# Nanobody variants against a C-type lectin domain-containing protein

Target, a C-type lectin domain-containing protein from Percomorphaceae: FRYFGTFRTWARAERDCLSLGAQLASVHSFLEHHQIQNLISESGGGNQETWIGASDAEENSIWFWSDGTIFQFTSWCGGQPNNAGGKQSCVVMNHSVNACWNDEQCTASRPYVCVKKR

Starting nanobody, numbered sequentially along the chain: QVQLQESGGGLVQAGGSLRLSCAASGNTSNINVTGWYRQAPGKERELVASITSGGNTYYADSVKGRFTISRDNAKNTVYLQMNSLKPEDTAVYYCAALLSYRDPYDSYFGEYEEYWGQGTQVTVSS

Structure prediction before any mutation:
């Protein structure tokens, strides 16, 4: 995993990860979730919501990881995903509530985490 | 390329204590997070506690105040101290570690893998 403090829309963040041979982070276990939370904090991003690689833009409530791995593990904040305003199809890791997940407009600008898996 | 060996499980009376050990061998300097999971019969495996290489800890709500995770870097061993044990703590406890490997062709990103031990039984009798 690698944290980038540059603010990007979700799609541009994925493109930046791809340019490095990586993708937006997929999360498949609590240990991975804990490592990403720790990485964000150590990188000085502890006050920012951060993009991870989940999206339901193709069909609402049908979540996919951008790297094509199976979407099973979740760490949603209470009451999430709520699709507030009907346009929230991408996922941020929240900085203030156990790094739990919230849905967000994919056009919002956030820092992001890339992953390169074997 | 890490092997995890759990020990310290067994039978204990309610209110008693056990300390589980997870000894790591191999490329132990690459461990980013170590955690303890448990699985009771007929239930899904759940995270109990985890500790990062920097010493940050997490505890499931069901064990907060009773269990303590710690690490001895000299021994490459992670401990789970379990106090005030209850019958509902009965489960197989698994150690797991998330490792990061340096890719010789990509110094900017490492690769990572999650390794598991074989499990140790903890039984708490009333």
């Amino acid at each position: 995993f690698r944290y980038f403090g540059t603010f990007r829309t979700w799609a541009r963040a994925e493109r930046d990860c791809l340019s490095l041979g990586a993708q937006l982070a997929s999360v498949h276990s609590f240990l991975e979730h804990h490592q990403i939370q720790n990485l964000i904090s150590e990188s000085g991003g502890g006050n920012q919501e951060t993009w991870i690689g989940a999206s339901d833009a193709e069909e609402n409530s049908i979540w996919f990881w951008s790297d094509g791995t199976i979407f099973q593990f979740t760490s949603w904040c209470g009451g999430q995903p709520n699709n507030a305003g009907g346009k929230q199809s991408c996922v941020v890791m929240n900085h203030s509530v156990n790094a739990c997940w919230n849905d967000e407009q994919c056009t919002a600008s956030r820092p992001y985490v890339c992953v390169k898996k074997r | 390329q890490v092997q995890l060996q759990e020990s310290g499980g067994g039978l204990v009376q309610a209110g008693g204590s056990l300390r589980l050990s997870c000894a790591a061998s191999g490329n132990t300097s690459n461990i980013n997070v170590t955690g303890w999971y448990r699985q009771a019969p007929g239930k899904e495996r759940e995270l109990v506690a985890s500790i990062t290489s920097g010493g940050n800890t997490y505890y499931a709500d069901s064990v907060k105040g009773r269990f303590t995770i710690s690490r001895d870097n000299a021994k490459n061993t992670v401990y789970l101290q379990m106090n005030s044990l209850k019958p509902e703590d009965t489960a197989v406890y698994y150690c797991a570690a998330l490792l990061s490997y340096r890719d010789p062709y990509d110094s900017y990103f490492g690769e990572y893998e999650e390794y598991w031990g074989q499990g140790t039984q903890v039984t708490v009798s009333s």

All structures and outcomes described here were predicted by computation, and none was measured.

(1) Mutating the binder from L to I at position 98, in CDR3, made the modelled interaction weaker than that of the starting design. L98 had packed against L31, E32 and Q35 on a target helix, whereas the variant could not be placed with confidence. Isoleucine is equally hydrophobic but branches nearer the backbone, so shape probably mattered here. The starting sequence remained the working design.

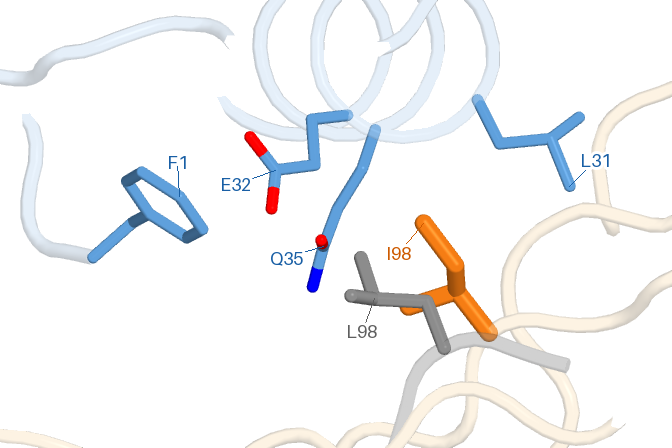
L to I at binder position 98 beside target F1, L31, E32 and Q35, with the old side chain gray, the new one orange and the target's residues blue. Throughout, dashed lines are the polar contacts of just the one model drawn; only those that persist from model to model count as bonds in the text.

(2) With I to L at position 51, in CDR2, the variant ranked about the same as the working design. Both side chains only grazed target H34, which suggests that a change of branching matters little at so peripheral a position. The mutation was not kept.

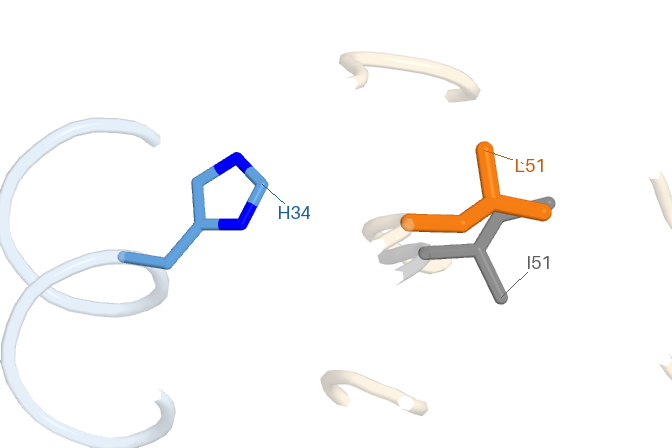
I to L at binder position 51, shown with target H34.

(3) S to N at position 50, in CDR2, together with F to S at position 109, in CDR3, ranked far worse and was discarded. Binder S50 had hydrogen-bonded to target H34, and binder F109 had covered a patch formed by target R2, F4, L20, A22, C114 and K116. No reliable pose emerged. Serine offers little to replace a buried ring, and asparagine may have fitted poorly beside H34, but the two effects could not be separated.

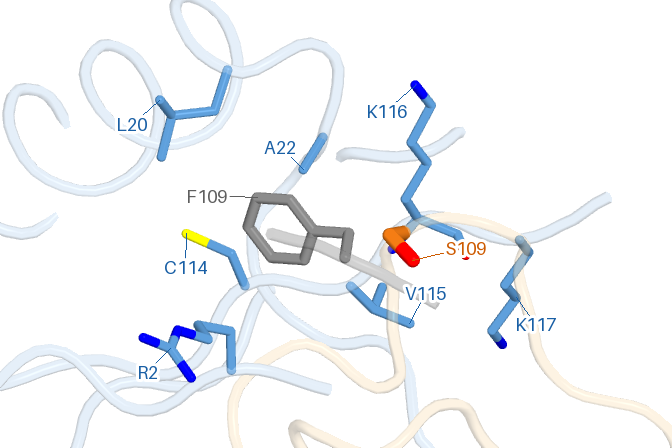
F to S at binder position 109, with the variant laid onto the earlier design's pose, near target R2, L20, A22, C114 and K116.

(4) The mutation V to N at position 33, in CDR1, caused the modelled interface to deteriorate. V33 had rested against L31, H34 and Q35 of the target helix, and the variant's placement was uncertain. A polar amide was probably a poor substitute for a compact hydrophobic group next to L31. Valine was retained.

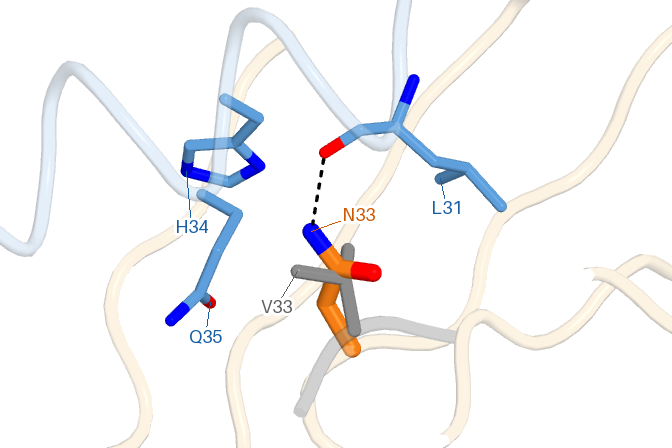
V to N at binder position 33, shown with target L31, H34 and Q35.

(5) F to H at position 109, this time as a single mutation, ranked worse and yielded no dependable pose. Histidine preserves a ring but is smaller and more polar than phenylalanine. It was presumably less suited to covering target L20, A22 and C114 and the aliphatic parts of R2 and K116. The working design was unchanged.

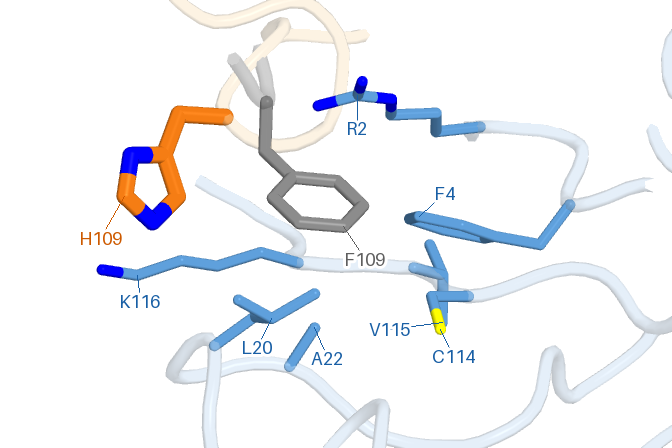
F to H at binder position 109, near target R2, F4, L20, A22, C114 and K116.

(6) After I to V at position 51, the modelled interaction was essentially unchanged. The shorter side chain, like isoleucine and leucine, made only marginal contact with target H34. The position appeared indifferent among these aliphatic residues, and I51 stayed.

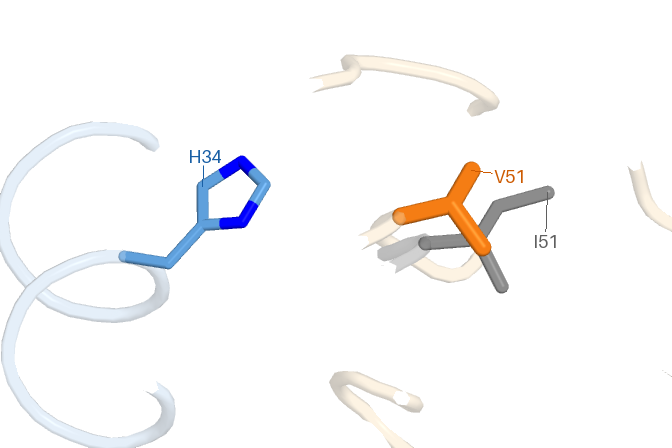
I to V at binder position 51, shown with target H34.

(7) Combining Y to F at position 108 with F to I at position 109, both in CDR3, improved the modelled interface. Binder Y108 had touched target R2 and F4, whereas F108 packed against F1, R2, A22, C114, V115 and K116, taking over much of the patch previously covered by binder F109. I109 instead formed a backbone-to-backbone hydrogen bond with target F1. Elsewhere, binder S100 gained a hydrogen bond to target Q35, S107 met target R2, and E111 replaced Y112 against target F1. The loop thus seemed to have shifted while keeping a phenyl ring on the patch, although neither mutation could be credited alone. This variant became the working design.

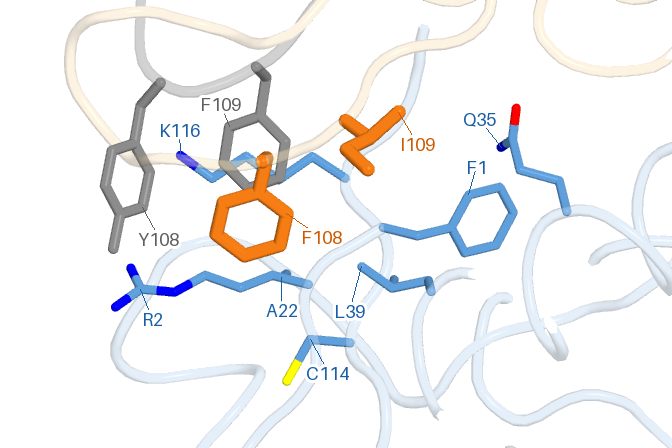
Y to F at binder position 108 and F to I at position 109, with the old binder laid onto the new pose, near target F1, R2, A22, C114 and K116.

(8) A variant carrying N to F at position 32, in CDR1, and S to K at position 107, in CDR3, had a much weaker modelled interaction. Binder N32 had lain against target Q35, and S107 against target R2. With no confident placement, the cause remained open: the bulky ring may have crowded Q35, or the lysine may have been repelled by R2. Neither mutation was carried forward.

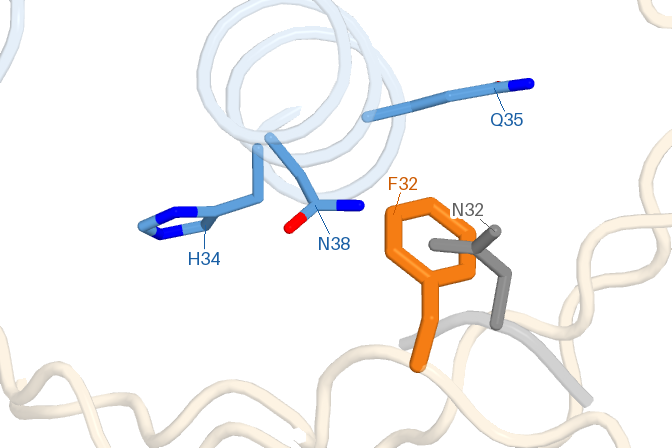
N to F at binder position 32, shown with target H34, Q35 and N38.

(9) Changing N to S at position 56, in CDR2, made the modelled interaction stronger. In the working design, N56 had hydrogen-bonded to target H34. S56 kept such a bond and added another involving the backbone, while binder N32 gained a hydrogen bond to target Q35. The smaller side chain may have let the loop settle more closely against the helix. The mutation joined the working design.

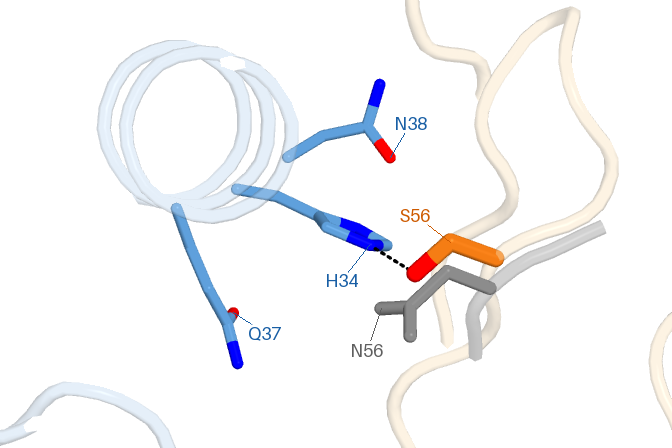
N to S at binder position 56, shown with target H34, Q37 and N38.

(10) N to L at position 32, paired with T to I at position 57 in CDR2, ranked worse. L32 still packed on target Q35 but could not hydrogen-bond to it, and position 57 only brushed target H34 before and after. Binder S100 also lost its bond to Q35, D106 its backbone bond to target R2, and F108 its contact with target F1. A new salt bridge from binder E111 to target R118, and renewed contact between Y112 and target F1, apparently did not compensate. Lost polar pairing with Q35 was a plausible cause, though neither mutation was tested alone. Both were dropped.

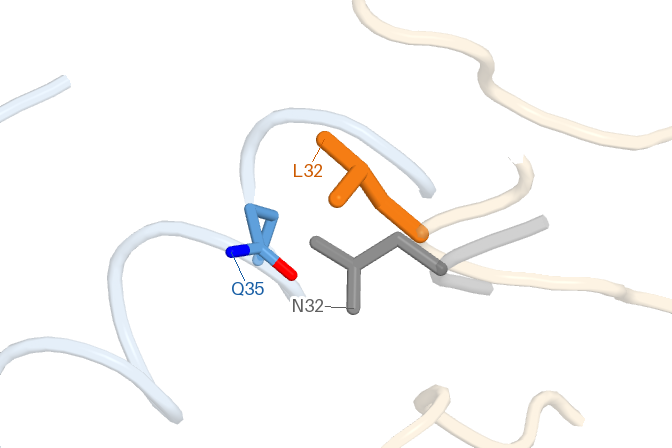
N to L at binder position 32, shown with target Q35.

(11) The modelled interface deteriorated sharply with E to D at position 114, in CDR3. Binder E114 had hydrogen-bonded to target S29 and packed against L31, whereas the variant had no reliable pose. Aspartate carries the same charge but is one methylene shorter, suggesting that reach was needed to make both contacts. Glutamate was retained.

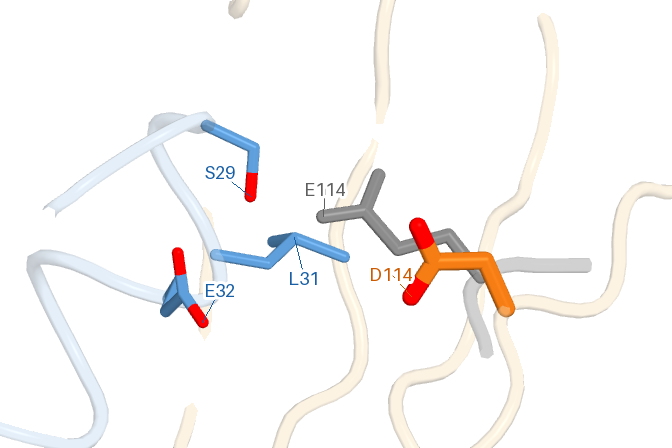
E to D at binder position 114, shown with target S29, L31 and E32.

(12) S to H at position 50 ranked far worse, and the binder could not be positioned confidently. The small hydroxyl of S50 had bonded to target H34, and an imidazole ring may have been too large for that space. Limited room would also fit the result of variant 3, which carried asparagine here. The working design kept S50.

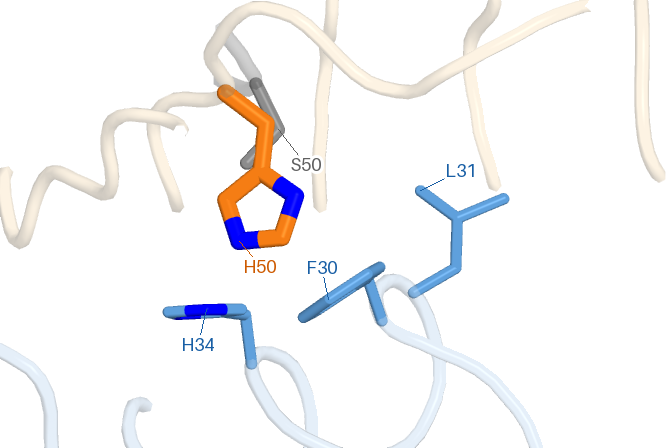
S to H at binder position 50, shown with target F30, L31 and H34.

(13) With G to Y at position 110, in CDR3, the modelled interface improved. Glycine had scarcely contacted target F1, while Y110 packed against target K116 and R118. Binder D103 also gained a salt bridge to R118, although F108 lost contact with target V115. An aromatic ring can lie along long basic side chains and interact with their charges, which probably contributed to the gain. The variant was adopted as the working design.

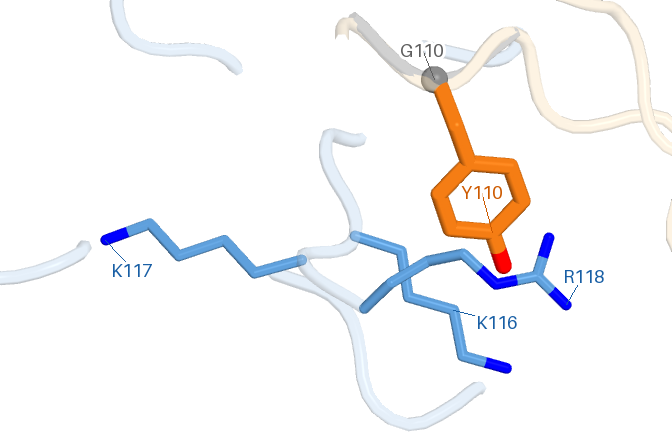
G to Y at binder position 110, shown with target K116, K117 and R118.

(14) Introducing G to D at position 35, in CDR1, and S to F at position 100, in CDR3, greatly weakened the modelled interaction. Binder G35 had been at the edge of contact with target L31, and S100 had hydrogen-bonded to target Q35. The variant gave no trustworthy pose. A charge near L31, or a bulky ring unable to make the bond to Q35, could each have been responsible. The pair was rejected.

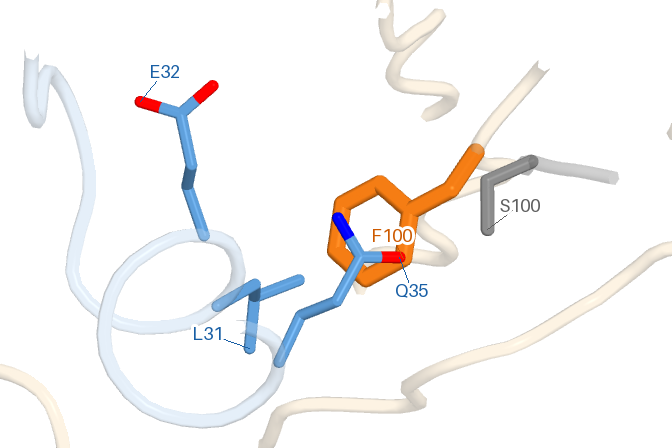
S to F at binder position 100, with the variant laid onto the earlier design's pose, near target L31, E32 and Q35.

(15) E to T at position 111 with E to W at position 114, both in CDR3, ranked far worse. T111 kept the hydrogen bond to target Q35 and removed a negative charge close to target E32, but gave up packing on F1 and E32. W114 touched target S29 and L31 without the hydrogen bond to S29. Binder N32 and L98 also lost interactions with Q35, and framework Y37 lost contact with target F30, which binder Y58 now touched. Losing the S29 bond would be consistent with variant 11, but the mutations were not isolated, and neither was kept.

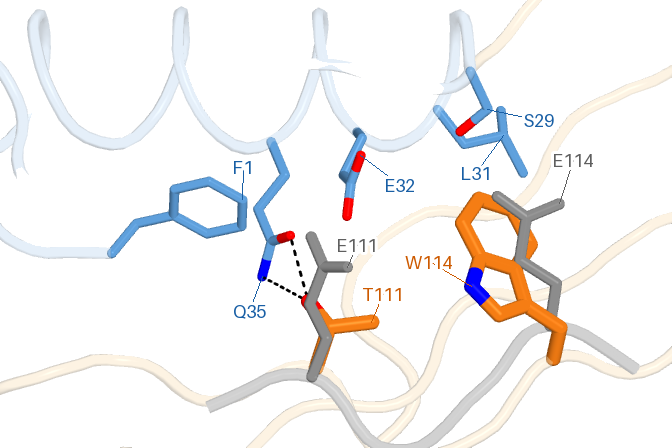
E to T at binder position 111 and E to W at position 114, near target F1, S29, L31, E32 and Q35.

The best design overall was variant 13, which carried S56, F108, I109 and Y110. It ranked far better than the starting design, and its interface was predicted with moderate confidence.

Final nanobody: QVQLQESGGGLVQAGGSLRLSCAASGNTSNINVTGWYRQAPGKERELVASITSGGSTYYADSVKGRFTISRDNAKNTVYLQMNSLKPEDTAVYYCAALLSYRDPYDSFIYEYEEYWGQGTQVTVSS

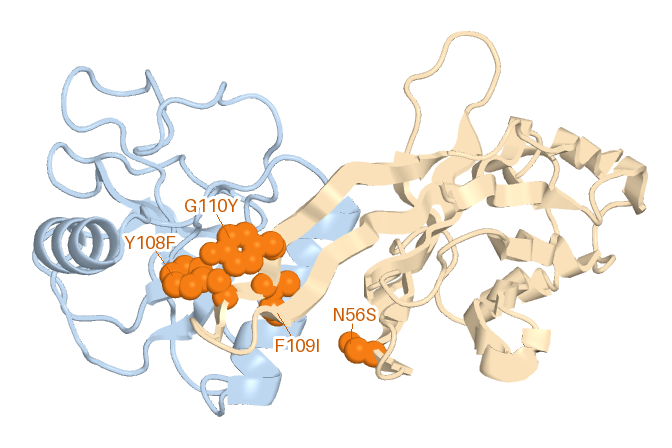
The whole final complex, with the target pale blue, the binder pale orange and the side chains that differ from the start as orange spheres.

The predictions favored a binder that engaged two areas of this target. On the helix bearing target L31, H34 and Q35, they favored hydrophobic packing from binder V33 and L98, small hydroxyl side chains at positions 50 and 56 for H34, and a full-length glutamate at position 114 for target S29. Polar N32 and S100 also paired with Q35, though they were only altered alongside other mutations. Where the two ends of the target chain meet, the predictions favored a phenyl ring over target A22 and C114, supplied by binder F108 with I109 making a backbone bond to target F1. They also favored tyrosine at position 110 against target K116 and R118, accompanied by a salt bridge from binder D103. The changes they disfavored were added bulk at position 50, an amide at 33, branching near the backbone at 98, a shorter acid at 114, and a polar replacement for the ring on the hydrophobic patch. Aliphatic exchanges at position 51 made little difference.